The target is a BC1872 family protein from Priestia.

Target sequence: MENKEIDRLIIDKVLELPYHETEWFGYWVVLKEGQLSTLFSPSSNIQDAWIVLEKFKEKDFLYTVQNQVGGNYEVSLTDWGGMCSTFRGVNESLPLAICQASLKAKGIEIN

Starting nanobody, numbered sequentially along the chain: DVQLVESGGGLVQPGGSLRLSCAASESIFSLSNAAWYRQGPGEQRELVAVITSGGRTGYADSVKGRFTISRDNAKNMVYLLMSNLRPEDTAVYYCNRGLLVPWGQGTQVTVSS

Here is the predicted structure of the unmutated complex.
Amino acid sequence: MENKEIDRLIIDKVLELPYHETEWFGYWVVLKEGQLSTLFSPSSNIQDAWIVLEKFKEKDFLYTVQNQVGGNYEVSLTDWGGMCSTFRGVNESLPLAICQASLKAKGIEIN
Amino acid sequence: DVQLVESGGGLVQPGGSLRLSCAASESIFSLSNAAWYRQGPGEQRELVAVITSGGRTGYADSVKGRFTISRDNAKNMVYLLMSNLRPEDTAVYYCNRGLLVPWGQGTQVTVSS
């Protein structure tokens, strides 16, 4: 799955925010109806990816971020308020590992 | 809290140049994507230029070839170099540095003969 589609799915399914595509680097989240938007690229931008993690924290998920031998990052999300299921993302890119775990938690597989 | 401060505006003649700056109070914004918007008299705010955290740039057709967006991550700064200014570039210019970051007050650019 391409990073651009990952970004769209994060905005649509995880954040549930209005968005549009532009010729400029993919998807932009609408800040004010019809007028203002901001580029949001959680698959490639760590600041944007961190917003995604904070969304899960607001929903009483527990998260961990760990580096691994060999250069991968592992992100885990545990639904403390539900079945206590744990959703994991592993990638050389921390933004992608965050997105992978987040989409898995929403029932979406990206591999 | 994070605060954005736009600066570098002023009064210039047509054909002149200005460099706008966007400062943030916290270093974490060195990783942000950034954009410049402008709002002219009686107009809606419009997107002017965008730069990704990795340095890729995009421009509105009305400014392409005349404006250059750039960043200095070590100083946590984003710039807009405006060249060959025209009266229609007269506007308040605003910096945006991410989804959750409040807008600053902007900086006024006035181009008049």

The structures and binding effects described here all come from computation, and none has been measured.

Q: What happens when the binder takes Y59W in CDR2 and N96Y in CDR3?

A: Computed binding goes down sharply. In the starting design, which is the baseline, Y59 only grazes target W24 and N96 hydrogen-bonds to target T38. The variant cannot be placed reliably on the target. A ring may be too bulky at 96, but this step cannot separate the substitutions.

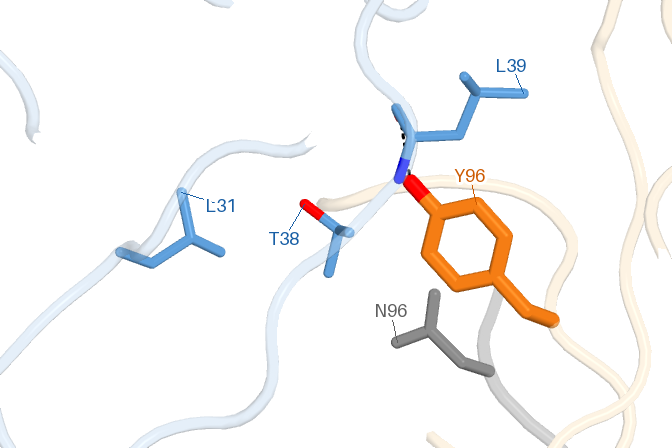
N96Y beside target L31, T38 and L39, with the old side chain gray, the new one orange and target residues blue. Each close-up shows one of several predicted models, with close polar atoms joined by dashes; the text goes by what most predictions agree on, which may be fewer bonds.

Q: What does N96S do on its own?

A: Predicted binding is about unchanged. Serine keeps the hydrogen bond to target T38 and adds one to the backbone of target S37. A small hydroxyl evidently fits, but the extra bond brings no clear gain, and the baseline keeps N96.

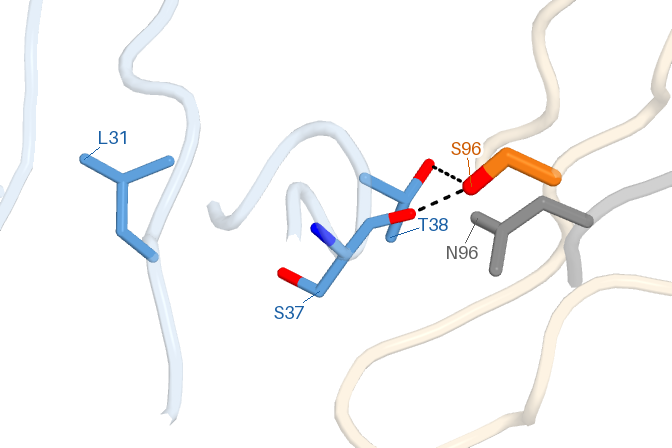
N96S with target L31, S37 and T38.

Q: How does N33R, in CDR1, fare?

A: It is a far poorer predicted binder. N33 rests against target L39 and hydrogen-bonds to target S41 and D48. Arginine could in principle pair with that aspartate, yet no dependable pose emerges, suggesting that the site lacks room for so long a side chain.

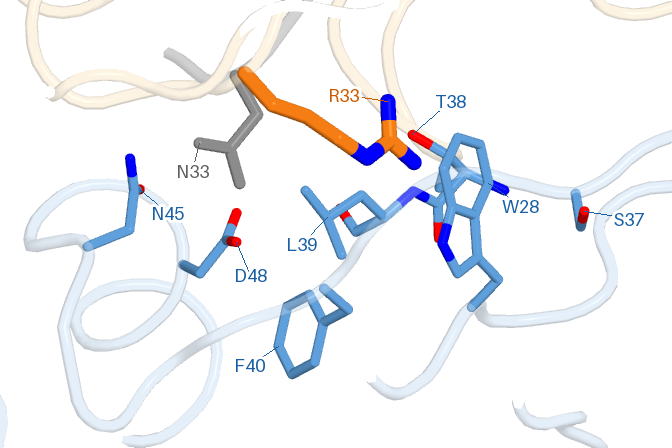
N33R laid onto the earlier pose, near target L39, N45 and D48.

Q: And N33Y?

A: This substitution is predicted to weaken binding greatly. With tyrosine, the binder's position on the target is uncertain. Its hydroxyl lies at the end of a rigid ring and probably cannot reproduce the short-range bonds that asparagine makes to target S41 and D48.

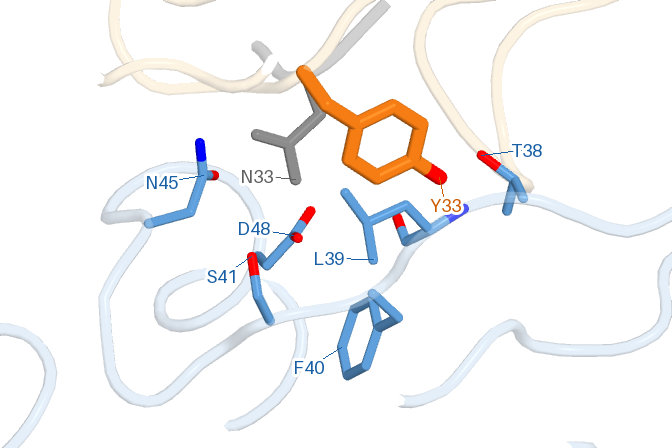
N33Y laid onto the earlier pose, near target L39, S41 and D48.

Q: What comes of S32T, also in CDR1?

A: It scores about level with the baseline. S32 just brushes target N45 and Q47, whereas threonine lies against Q47 and makes a backbone hydrogen bond with it. Binder L99 also reaches target K32. These additions yield no clear benefit, so serine stays.

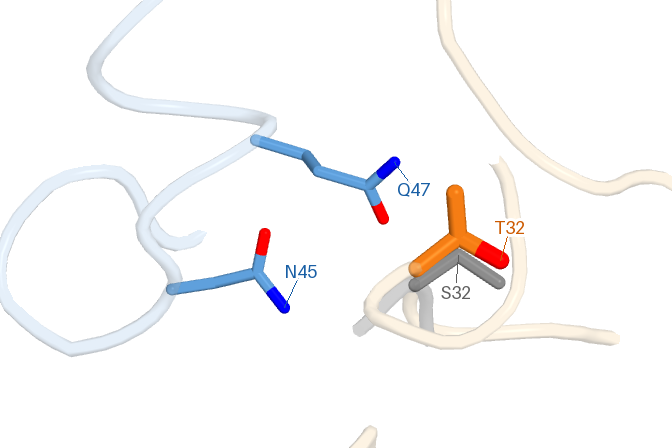
S32T with target N45 and Q47.

Q: What about V50H in CDR2 together with G98I in CDR3?

A: Computed binding falls a long way. V50 sits against the target's aromatic W24, F25 and W28, while G98 makes only slight contact with target T38 and Q47. No trustworthy complex is predicted for the variant. Histidine brings polarity to a hydrophobic patch, and isoleucine adds bulk where there was no side chain; either could be responsible.

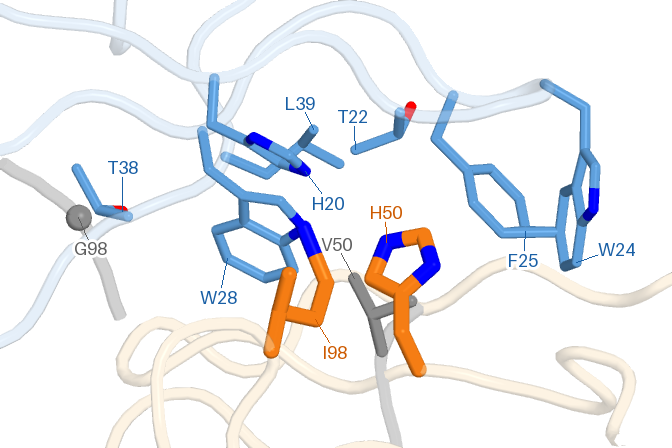
V50H and G98I with target W24, F25, W28 and T38.

Q: How do R56K in CDR2 and L100Y in CDR3 perform?

A: The pair makes a better predicted binder. K56 lies against target F25 as arginine did, and Y100 meets target I51 as leucine did. Elsewhere, binder N96 gains packing against target T38. Tyrosine may cover the isoleucine more broadly, but with the same partners at both sites, the contacts do not reveal which substitution helps. Both enter the baseline.

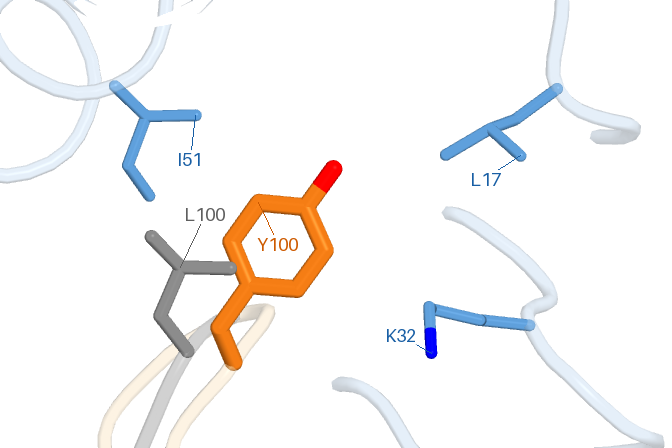
L100Y with target L17, K32 and I51.

Q: What follows from L31D in CDR1 with G98L in CDR3?

A: The variant scores far below the baseline. Binder L31 had contacted target I46 and made a backbone hydrogen bond with target N45, and G98 had skimmed target T38 and Q47. Now the pose is unresolved. Aspartate is a poor chemical match for isoleucine, and leucine may crowd position 98, though neither is tested alone.

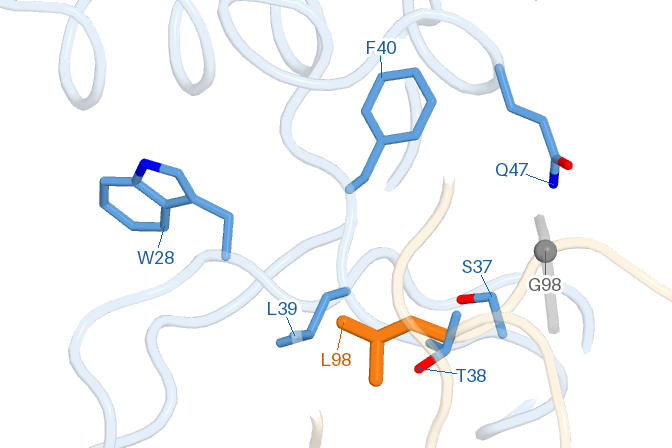
G98L laid onto the earlier pose, near target T38, F40 and Q47.

Q: What is the effect of S32Y with L99I, in CDR3?

A: Together they are predicted to weaken binding. Unlike the lightly touching serine, Y32 presses against target Q47 and hydrogen-bonds to it. I99 adds target V30 and I51 to leucine's contact with F40, and binder Y37 gains packing with target S37. However, binder F29, L31 and N96 lose their packing with target Q47, I46 and T38, respectively. The local gains may come at the cost of the surrounding fit.

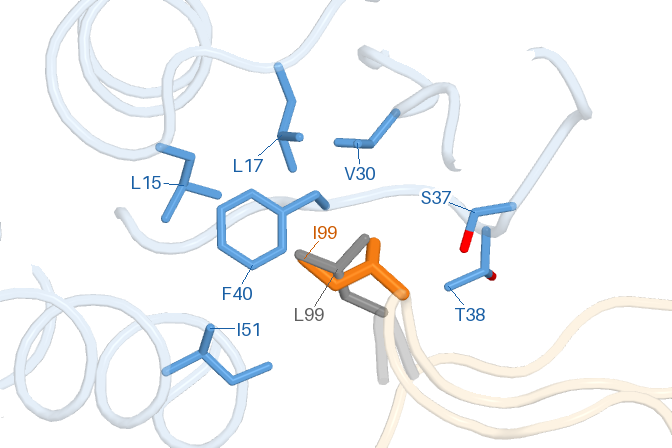
L99I with target V30, F40 and I51.

Q: And K56T combined with L99F?

A: Computed binding goes down. T56 still meets target F25, and F99 spreads beyond target F40 to L17, V30, K32, T38 and I51. Meanwhile binder L31 leaves target I46, and binder R97 loses its backbone hydrogen bond to target Q47. The larger ring may displace CDR3, although the threonine could also contribute.

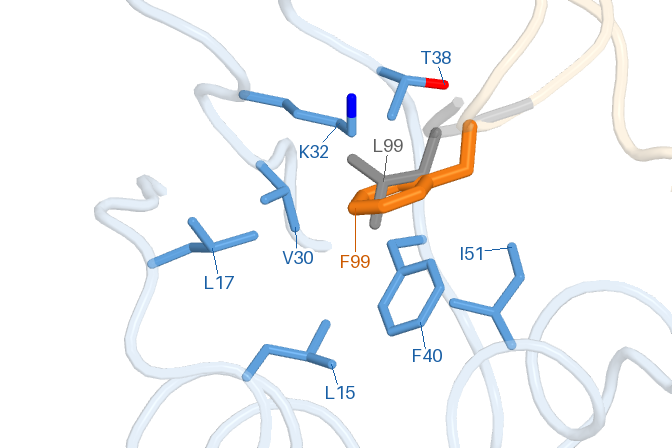
L99F with target L17, V30, K32, T38, F40 and I51.

Q: What happens with V50P and, in CDR3, V101T?

A: Computed binding goes up, and both substitutions join the baseline. Valine 50 had been contacting target W24 and F25; proline also engages W28, as valine did at the start. Its compact, nonpolar ring plausibly suits these aromatic faces. T101 just reaches target Q47, where V101 had no steady contact. Binder S53 loses its hydrogen bond to target N45, and N96 its packing with target T38. Neither substitution can be credited alone.

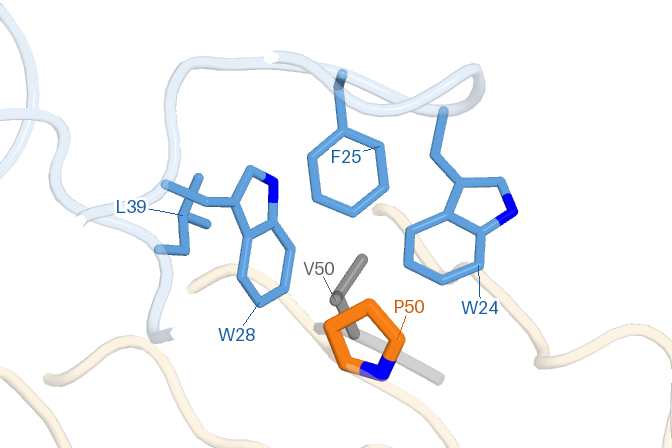
V50P with target W24, F25, W28 and L39.

Q: What does N96S do in this background?

A: Here it scores below the baseline. N96 now only grazes target T38. Serine bonds to the backbone of target S37, and binder S53 regains its bond to target N45, so the contacts do not explain the decline. A substitution that is neutral in one background need not be so in another.

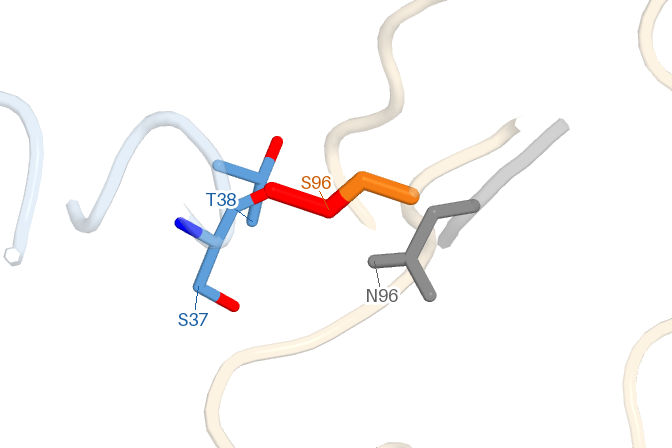
N96S with target S37 and T38.

Q: What about N96K?

A: Lysine is predicted to strengthen binding, and it is carried forward. Where asparagine hardly met target T38, K96 lies against both T38 and target L31, although binder L99 loses contact with T38. No salt bridge appears, so the benefit probably comes from lysine's slender, flexible hydrocarbon stem, which reaches surface that shorter side chains miss.

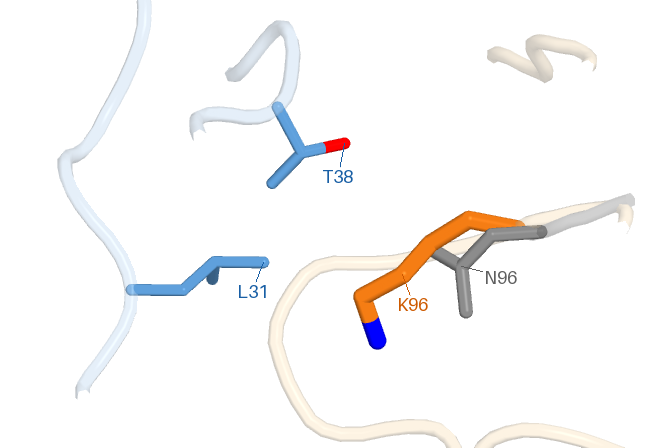
N96K with target L31 and T38.

Q: How does G58V in CDR2 fare alongside L99I?

A: The result is a much poorer predicted binder. V58 turns glycine's faint contact with target W24 and F25 into packing, and I99 adds target T38 and I51 to leucine's V29 and F40. Binder R97 loses its backbone hydrogen bond to target Q47, which instead bonds with binder I28, S30 and L31. This suggests a less favorable seating of the loops, which either substitution might cause.

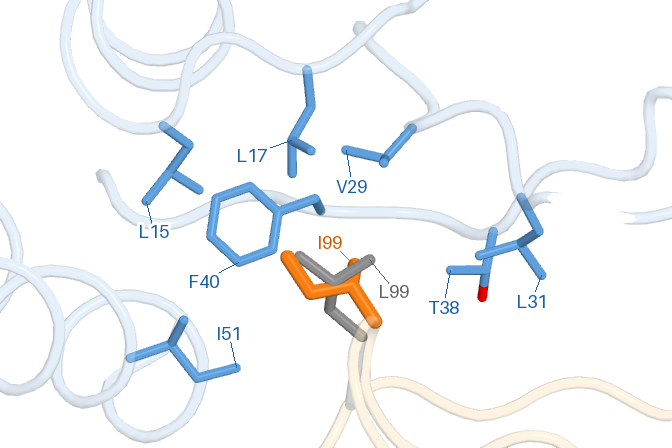
L99I with target V29, T38, F40 and I51.

Q: What does N33G do?

A: Computed binding drops steeply. Glycine gives up asparagine's hydrogen bonds to target S41 and D48 and scarcely reaches target L39. Binder K96 also parts from target L31, and the backbone bond from binder R97 to target Q47 disappears. Since both removing and enlarging this side chain are costly, asparagine seems to supply the size and polarity the site needs.

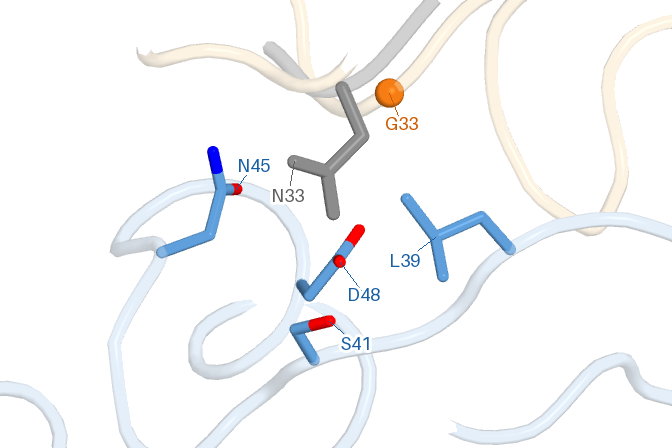
N33G with target L39, S41, N45 and D48.

Q: What comes of L99F with Y100H?

A: This pair scores far below the baseline. F99 keeps leucine's contacts with target V29 and F40 and extends to target L17, L31, T38 and I51. H100 still meets target I51, though with a smaller, more polar ring than tyrosine. As in the earlier F99 variant, binder R97 loses its backbone bond to target Q47, which may outweigh the wider packing.

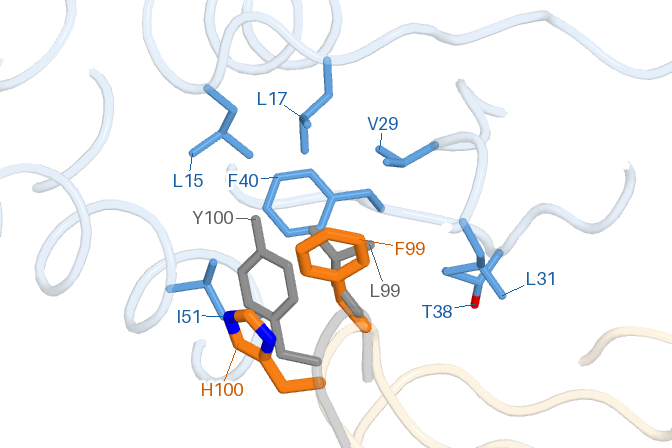
L99F and Y100H with target L17, V29, L31, T38, F40 and I51.

Q: And S32H with S53L, in CDR2?

A: Predicted binding weakens. H32 leans on target Q47 more than serine did, and binder F29 gains a backbone hydrogen bond to that residue. L53 only skims target N45, while S53 skimmed both S44 and N45. Binder N33 loses its bond to target D48, and R97 its backbone bond to target Q47, losses that plausibly explain the decline.

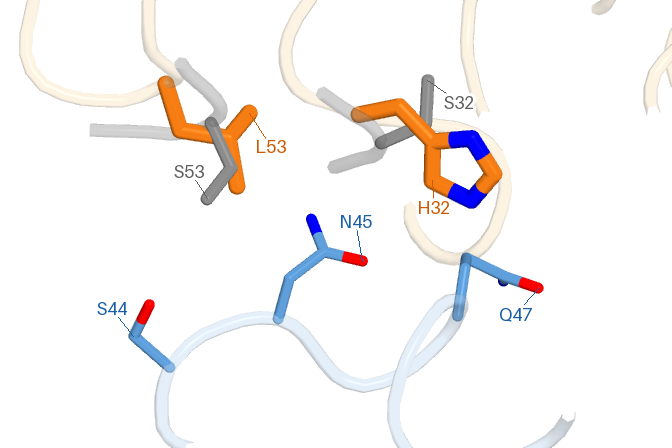
S32H and S53L with target S44, N45 and Q47.

The best design overall carries V50P, R56K, N96K, L100Y and V101T. It is a far better predicted binder than the start, with a modelled interface of moderate confidence.

Final sequence: DVQLVESGGGLVQPGGSLRLSCAASESIFSLSNAAWYRQGPGEQRELVAPITSGGKTGYADSVKGRFTISRDNAKNMVYLLMSNLRPEDTAVYYCKRGLYTPWGQGTQVTVSS

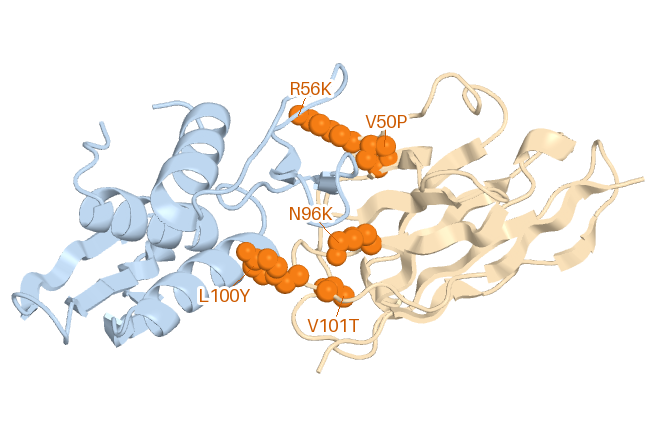
The final complex, with the target pale blue, the binder pale orange and the side chains that differ from the start as orange spheres.

Against this target, the predictions favor nonpolar cover for the aromatic W24, F25 and W28. The binder supplies it with L47 and a compact P50, while T52 and K56 flank target F25. Binder framework residues Y37, R45 and W103 surround target L36. In CDR3, the preferred combination is a long, slender K96 against target L31 and T38, leucine at 99 against target V29 and F40, and tyrosine at 100 over target I51.

On the polar side, the predictions favor keeping binder N33 bonded to target S41 and D48, along with the backbone bonds from binder L31 to target N45 and from binder R97 to target Q47. Binder D61 sits near the like-charged target E23, a possible liability that no step tests.

The clearest thing to avoid is replacing N33. Bulky residues at 32 or 98, and isoleucine or phenylalanine at 99, also accompany poorer predicted binding, though always with a second substitution. Added contacts tend not to pay when they disturb those the binder already makes.